The target is a bacterial CSD domain-containing protein.

Target sequence: MSGRDGKPTSGTDQRPGEGNKGMATGTVKWFNAEKGFGFIAPDDGGPDVFAHYSAITSSGYRSLEENQKVQFDITQGPKGPQAENIQPA

Starting minibinder: DEAVLFNLRILAEEFREYGEKGDARELEKPYRYMEDLYRRWRAKSNDPRVIRLYYRVKGLYERLRRRVLQ

Co-folded model of the target and the binder:
């Protein structure tokens, strides 16, 4: 194949403008309560998202548990996706 | 591929830091996450940078874990 224009198209369902307002849900895969960070696996199968404790908006103890279901916004940082406004789903 | 490299580098730093200051048993959860992350990524990708980094961090964890078992 002359693959000069090999544009890998993983999916084509949604192309209405691709804003960066990622409203997403996912599952916490790991969270280090001492350092205050961890990773969330989005339900849509995208790459895991970095989660800092300061992005948790729930009251009380700001921590996440393994396998916890959460909702969050995805923001593109310079090194990859990050979660914001994290709250229990 | 770049997101997984980023995540693995964070985990590598965590392993290095705990191995120097803490108990390697505290690394079991992040290690299991790393295996799960790699398995999910490997099912659809094969970037050698990620594969190489994964096995480097895996080796570091196993070495730290062995020190605890002594």
């Amino acid at each position: 194949m002359s693959g000069r224009d090999g544009k890998p198209t993983s999916g084509t369902d949604q192309r209405p403008g691709e804003g960066n307002k990622g409203m997403a849900t996912g599952t916490v895969k790991w969270f280090n309560a001492e350092k205050g960070f961890g990773f969330i696996a989005p339900d849509d199968g995208g790459p895991d998202v970095f989660a800092h404790y300061s992005a948790i908006t729930s009251s009380g103890y700001r921590s996440l548990e393994e396998n916890q279901k959460v909702q969050f916004d995805i923001t593109q940082g310079p090194k990859g996706p990050q979660a914001e406004n994290i709250q229990p789903a | 591929d770049e997101a997984v490299l980023f995540n693995l580098r964070i985990l590598a730093e965590e392993f290095r830091e705990y191995g120097e200051k803490g108990d390697a048993r505290e690394l079991e959860k992040p290690y299991r996450y790393m295996e799960d992350l790699y398995r999910r990524w490997r099912a659809k990708s094969n970037d050698p940078r990620v594969i190489r980094l994964y096995y480097r961090v895996k080796g570091l964890y196993e070495r730290l874990r062995r020190r605890v078992l002594q």

All structures and binding effects here were predicted from computer models, and none was measured.

## Trial 1: Pro30

The first edit changed proline 30 to alanine in the binder's second helix, where the proline lay against the target's Trp30. This edit was predicted to favor binding, and the variant became the template, the best design so far and the base for further edits.

Ala30 still met Trp30. The binder's Lys21 gained a salt bridge to target Glu34, and its Lys44 a hydrogen bond to the backbone of target Gly45. Meanwhile, its Ile10 left target Phe50, and its Leu11 left target Trp30 and Phe39. Alanine may have allowed a more regular helix that settled differently on the target.

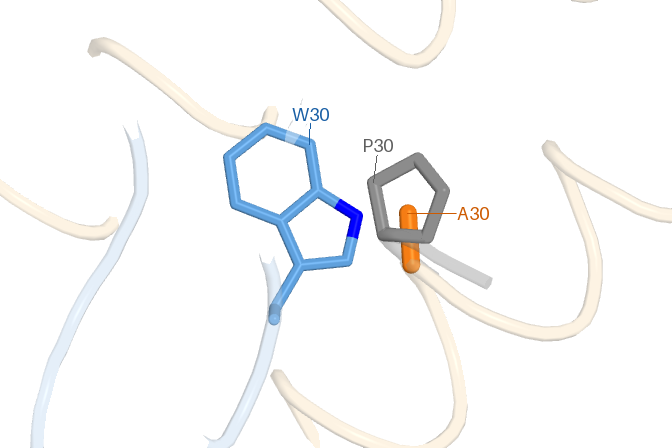
Proline 30 to alanine beside target Trp30, with the old side chain in gray, the new one in orange and the target in blue. Each close-up shows one of several predicted models, with close polar atoms joined by dashes; the text follows the consensus of the predictions, so the two can differ.

## Trial 2: Lys44

Changing lysine 44 to tyrosine replaced the second-helix residue that now bonded to the backbone of target Gly45. With this edit, the predicted association deteriorated sharply. No reliable pose emerged, but a rigid ring may be unable to reach the backbone as a flexible lysine can.

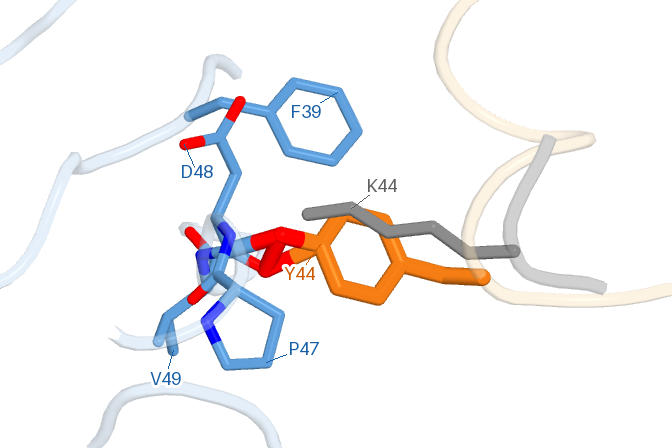
Lysine 44 to tyrosine, with the template overlaid on the new pose, near target Phe39, Pro47, Asp48 and Val49.

## Trial 3: Lys29 and Tyr33

This trial changed the binder's lysine 29 to glycine and tyrosine 33 to arginine, both in the second helix. The lysine only grazed target Trp30 and Glu66, whereas the tyrosine nestled against target Lys29, Trp30, Phe39 and Asp48 and hydrogen-bonded to the last.

Following these edits, the modelled complex was far less stable and had no clear arrangement. Losing the tyrosine is a likely cause, though glycine could also have loosened the helix.

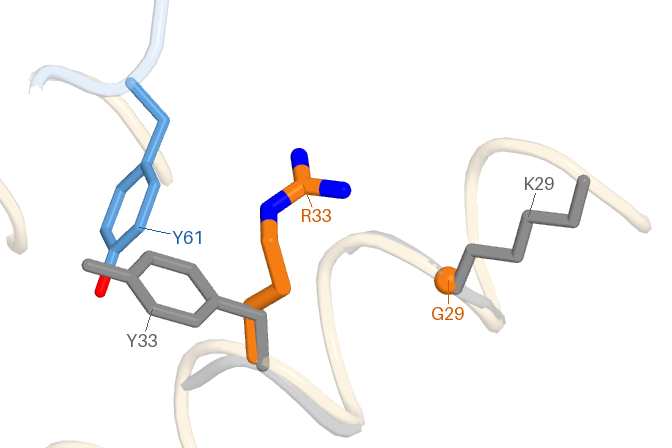
Lysine 29 to glycine and tyrosine 33 to arginine, with the template overlaid on the new pose, near target Tyr61.

## Trial 4: Glu26

Changing glutamate 26 to glycine removed a second-helix side chain with no lasting target contact in the template. Taken alone, the variant was predicted to bind about as tightly as the template, and it was not kept. Glycine made no steady contact either, suggesting that the position contributed little.

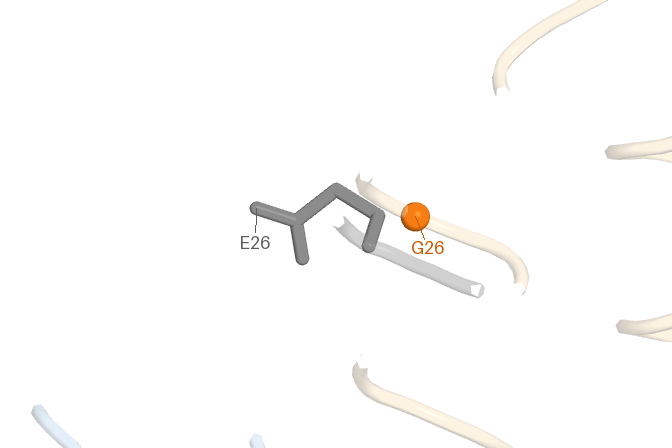
Glutamate 26 to glycine, with no target residue close enough to show.

## Trial 5: Gly19 and Pro48

Two edits came together, glycine 19 to alanine in the first helix and proline 48 to arginine in the third. Neither original residue consistently touched the target. Their computed effect was to strengthen binding, and both entered the template.

The new residues also lacked steady contacts, so the interface does not explain the gain. Both suit a helix better than their predecessors and may have steadied the fold, but neither can be credited alone.

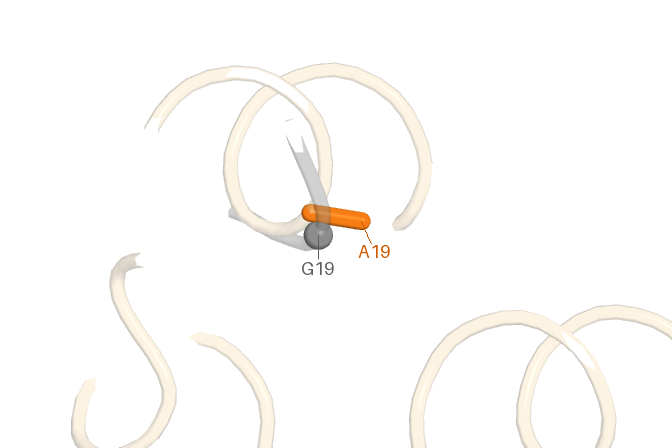
Glycine 19 to alanine, with no target residue near enough to draw.

## Trial 6: Phe6 and Glu14

In the first helix, the edits were phenylalanine 6 to histidine and glutamate 14 to aspartate. The phenylalanine rested on target Phe39, Phe50 and Lys79. The glutamate lay against target Trp30 and Phe37, with a hydrogen bond to the target's Asn32 and a salt bridge to its Lys35.

Together, these edits in the binding region were predicted to strongly disfavor binding, and the pose became uncertain. Histidine is more polar than phenylalanine and aspartate is shorter than glutamate, so either could have undone an anchor.

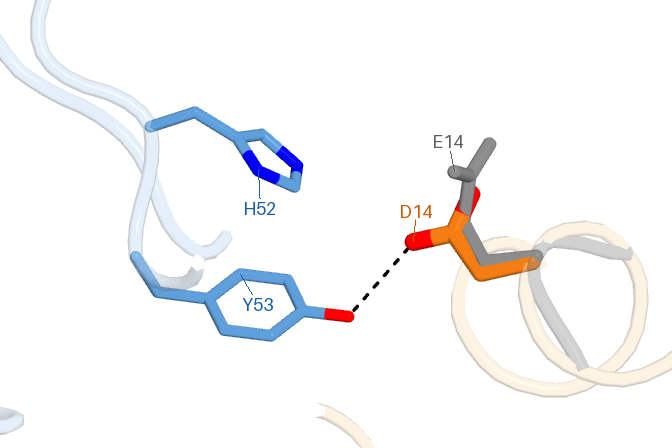
Glutamate 14 to aspartate, with the template overlaid on the new pose, near target His52 and Tyr53.

## Trial 7: Tyr18

Changing tyrosine 18 to phenylalanine took the hydroxyl off a first-helix residue that hydrogen-bonded to target Asn32. With this edit, the predicted association seemed to hold, and the template kept its tyrosine. Phe18 leaned on target Trp30 instead, so ring packing may have offset the missing bond.

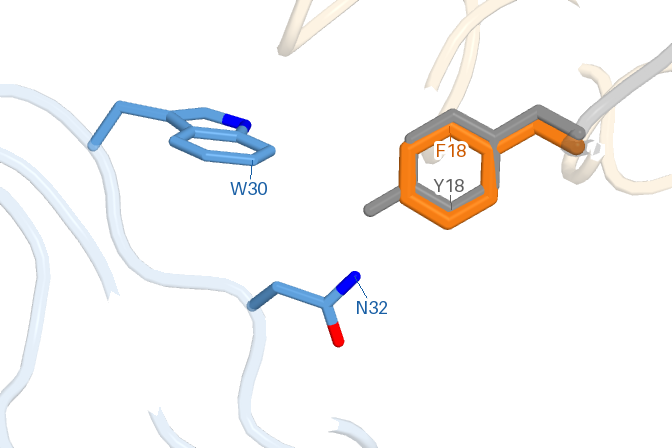
Tyrosine 18 to phenylalanine beside target Trp30 and Asn32.

## Trial 8: Asn7

Next came asparagine 7 to glutamate, at a first-helix position that sat against target Phe39. Following the edit, the complex was predicted to be much less stable, with no dependable pose. A carboxylate is costly to strip of water, and an aromatic ring probably offered little in return.

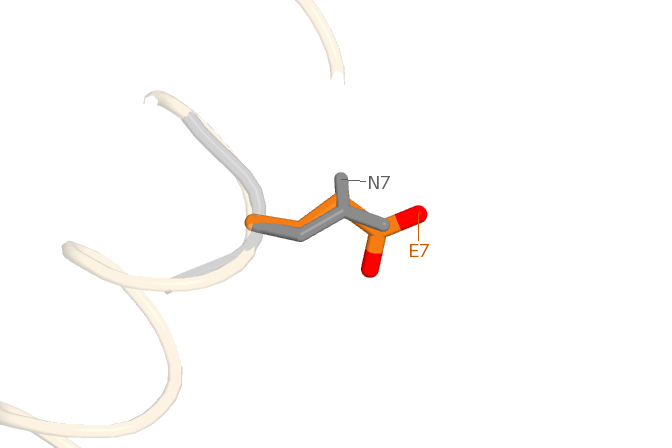
Asparagine 7 to glutamate, with the template overlaid on the new pose and no target residue close enough to show.

## Trial 9: Glu17

Changing glutamate 17 to tryptophan replaced a first-helix residue that formed a salt bridge with target Lys35. On its own, this variant was expected to bind far less tightly than the template. It could not be placed reliably, and the lost charge, the added bulk or both may have been responsible.

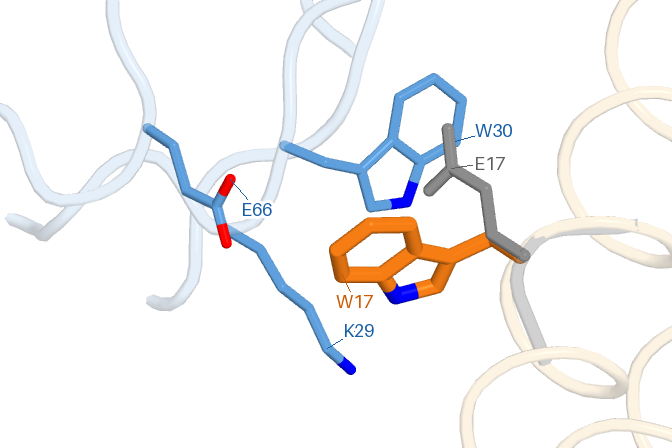
Glutamate 17 to tryptophan, with the template overlaid on the new pose, near target Lys29, Trp30 and Glu66.

## Trial 10: Ala3

Near the start of the first helix, alanine 3 to isoleucine enlarged a side chain that just brushed target Pro47. What this did to predicted binding was weaken it. Ile3 reached target Pro81, but the binder's Phe6 lost contact with target Phe39. The branched side chain may have nudged this end of the helix out of position.

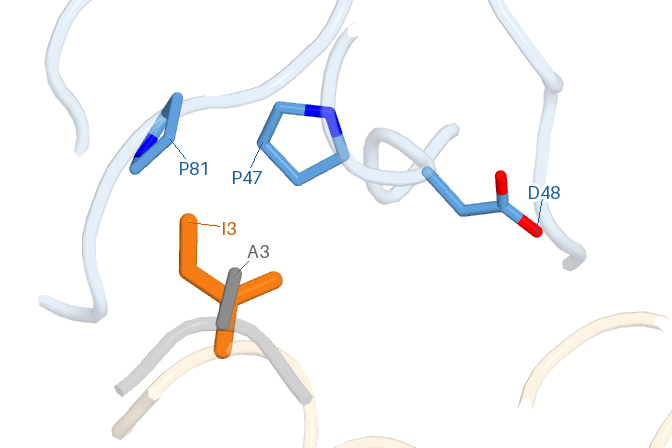
Alanine 3 to isoleucine beside target Pro47, Asp48 and Pro81.

## Trial 11: Glu14 and Asp36

This trial paired glutamate 14 to aspartate with aspartate 36 to proline. The glutamate engaged target Trp30, Asn32, Lys35 and Phe37, while the aspartate, in the second helix, formed a salt bridge with target Lys29.

The pair heavily disfavored binding in the prediction and left no settled pose. Proline removed a charge and probably distorted the helix. Shortening Glu14 had now featured in two large losses, but never alone, so its share remained unknown.

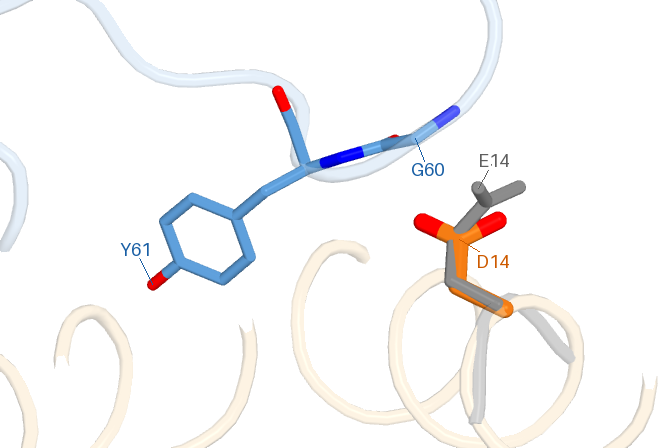
Glutamate 14 to aspartate, with the template overlaid on the new pose, near target Gly60 and Tyr61.

## Trial 12: Asn7

Changing asparagine 7 to proline revisited the first-helix residue lying against target Phe39. With this edit, the predicted association improved greatly, and Pro7 joined the template.

The proline kept the contact with Phe39, while the binder's Glu14 came away from target Phe37. No added contact accounts for the gain. Proline's compact, nonpolar ring often sits well on an aromatic face, and it may have suited this spot better than a polar amide, enough to outweigh any strain on the helix.

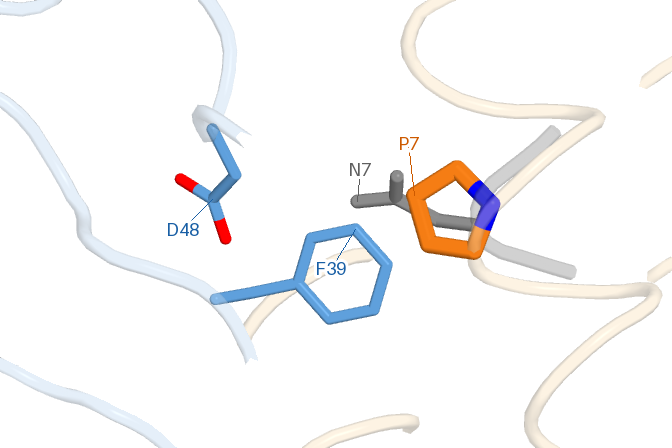
Asparagine 7 to proline beside target Phe39 and Asp48.

## Trial 13: Leu37

In the second helix, leucine 37 to methionine altered a side chain resting against target Asp48. Following the edit, the modelled complex was about equally stable, and leucine stayed. Met37 only skimmed Asp48, which suggests that close packing here was not essential.

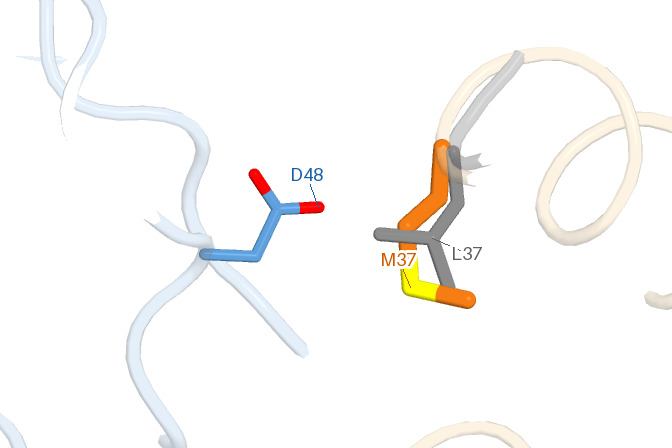
Leucine 37 to methionine beside target Asp48.

## Trial 14: Leu37

Changing leucine 37 to tyrosine put a ring at the same position against target Asp48. Taken alone, this variant was predicted to bind much less tightly than the template. Tyr37 still met Asp48, but the binder's Phe6 parted from target Phe39, as in trial 10. Unlike flexible methionine, the stiff ring may have shifted the binder on the target.

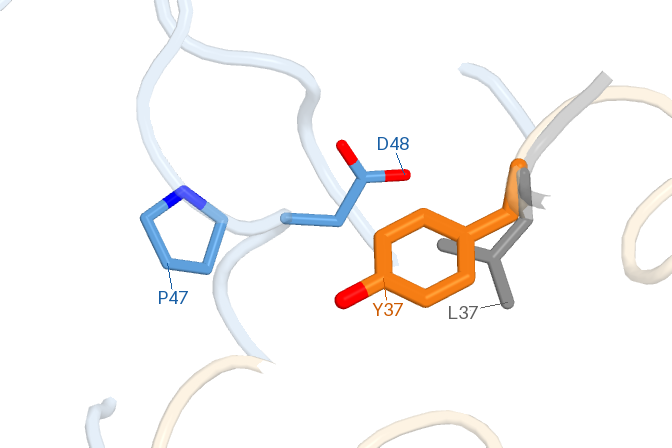
Leucine 37 to tyrosine beside target Pro47 and Asp48.

## Trial 15: Arg32

The edit arginine 32 to histidine fell on a second-helix residue with no regular partner on the target. Its computed effect was to leave binding much as it was, and it was not carried forward. His32 found no partner either, so the positive charge probably mattered little.

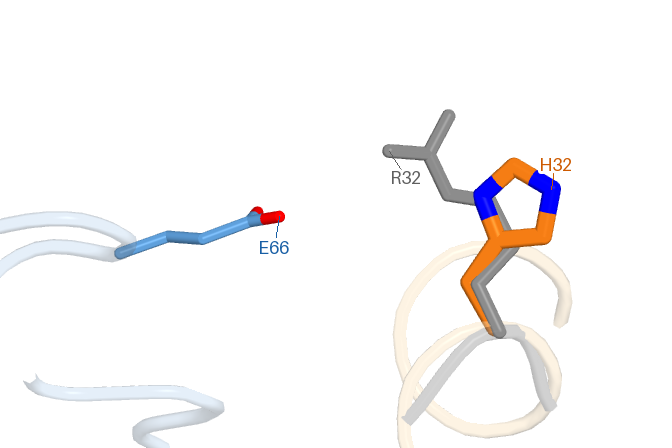
Arginine 32 to histidine, shown with target Glu66.

## Trial 16: Tyr18

Tyrosine 18 to phenylalanine came up again, now in the template carrying Pro7, where the tyrosine still hydrogen-bonded to target Asn32. The edit had a roughly neutral influence on predicted binding and was not kept. Phe18 again met target Trp30, and the binder's Glu14 regained target Phe37. Packing apparently made up for the hydrogen bond once more.

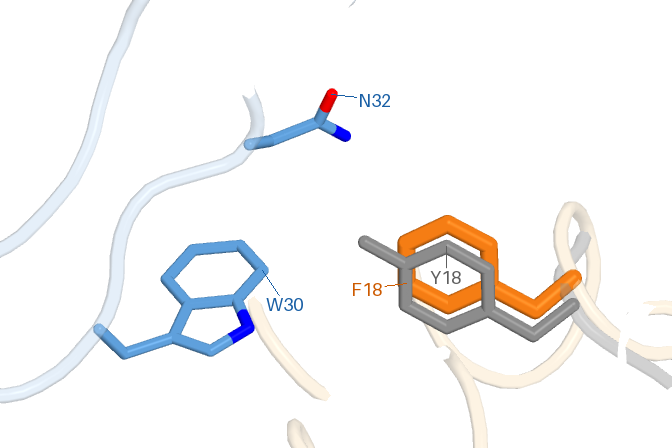
Tyrosine 18 to phenylalanine, shown with target Trp30 and Asn32.

## Trial 17: Pro7

Changing proline 7 to tyrosine replaced the small ring on target Phe39 with a large aromatic one. With this edit, the modelled association deteriorated severely, and no trustworthy pose remained. Two aromatic rings can pair well, but there was probably too little room here.

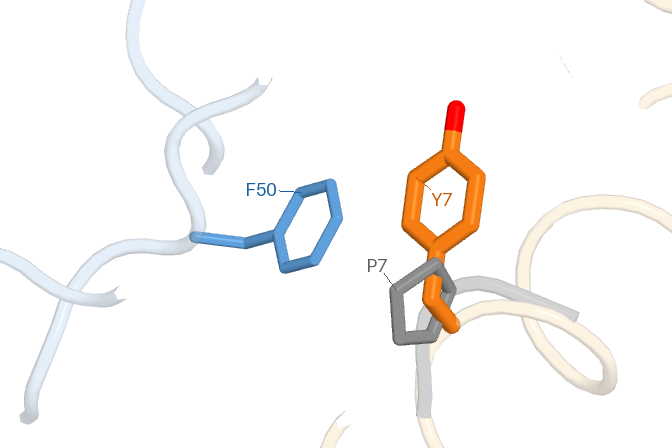
Proline 7 to tyrosine, with the template overlaid on the new pose, near target Phe50.

## Trial 18: Tyr33

The edit tyrosine 33 to asparagine shrank a residue that touched target Lys29, Trp30 and Phe39 and hydrogen-bonded to target Asp48. Afterward, the predicted complex was far less stable, and its geometry was uncertain. Asparagine can form hydrogen bonds, but it likely lacked the reach and surface to replace the ring. Unlike trial 3, this trial isolated the cost of replacing Tyr33.

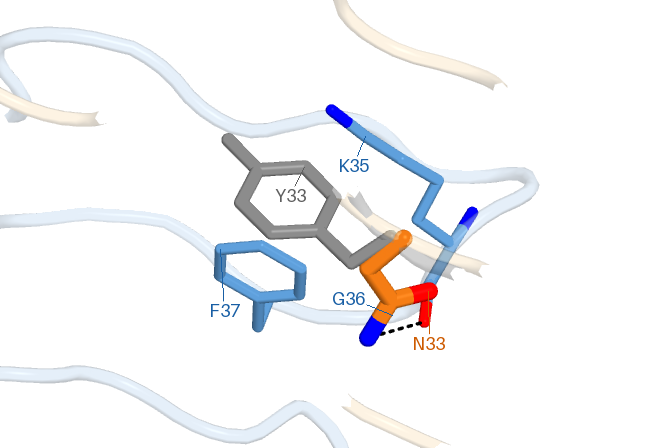
Tyrosine 33 to asparagine, with the template overlaid on the new pose, near target Lys35, Gly36 and Phe37.

## Trial 19: Phe6 and Tyr33

This trial combined phenylalanine 6 to glutamine with tyrosine 33 to threonine. The phenylalanine contacted target Phe39, Phe50 and Lys79, and the tyrosine target Lys29, Trp30, Phe39 and Asp48.

The variant was expected to bind far less tightly than the template and had no convincing pose. Removing both rings probably stripped away much of the packing around target Phe39, though the two effects cannot be separated.

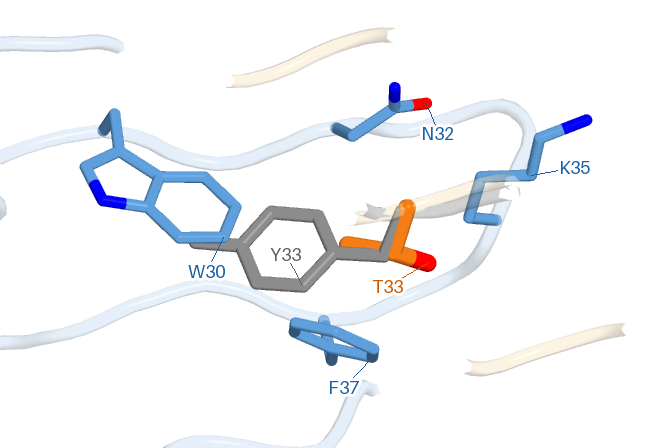
Tyrosine 33 to threonine, with the template overlaid on the new pose, near target Trp30, Asn32, Lys35 and Phe37.

## The resulting design

The best design overall came from trial 12 and was predicted to bind far better than the start. It carried asparagine 7 to proline, glycine 19 to alanine, proline 30 to alanine and proline 48 to arginine.

Final sequence: DEAVLFPLRILAEEFREYAEKGDARELEKAYRYMEDLYRRWRAKSNDRRVIRLYYRVKGLYERLRRRVLQ

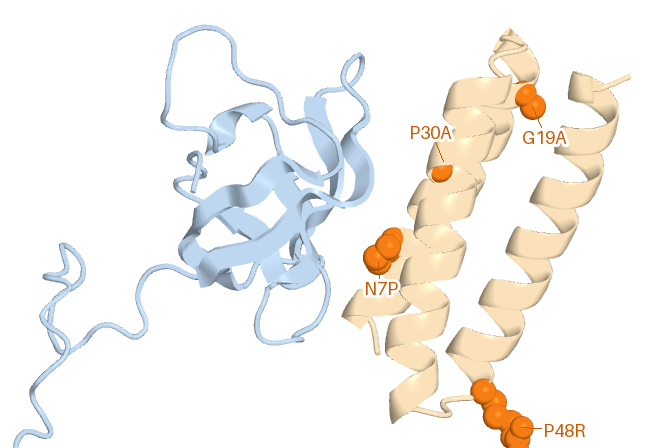
The whole final complex, with the target in pale blue, the binder in pale orange and the side chains that differ from the start as orange spheres.

## What this target wants

The predictions favored a binder that covered the aromatic residues on the target's strands, Trp30, Phe37, Phe39 and Phe50. The binder's Phe6, Pro7, Ile10, Ala30 and Tyr33 did most of that covering. The clearest preferences were for compact, nonpolar proline at position 7, alanine over proline at 30, and tyrosine's long ring at 33. Phe6 also looked worth keeping, although it was only edited in pairs.

Around this patch, the favored design matched the target's charges. Its Glu14 and Glu17 paired with target Lys35, its Asp36 with target Lys29, its Lys21 with target Glu34 and its Arg40 with target Asp48, while its Lys44 reached the backbone of target Gly45.

Binder position 18 accepted tyrosine or phenylalanine, 37 accepted leucine or methionine, and 26 and 32 tolerated the edits tried. The predictions argued against glutamate at 7 and against added bulk in the form of isoleucine at 3, tryptophan at 17 or tyrosine at 7, 37 or 44. Even on this aromatic surface, they favored a close fit over extra aromatic rings.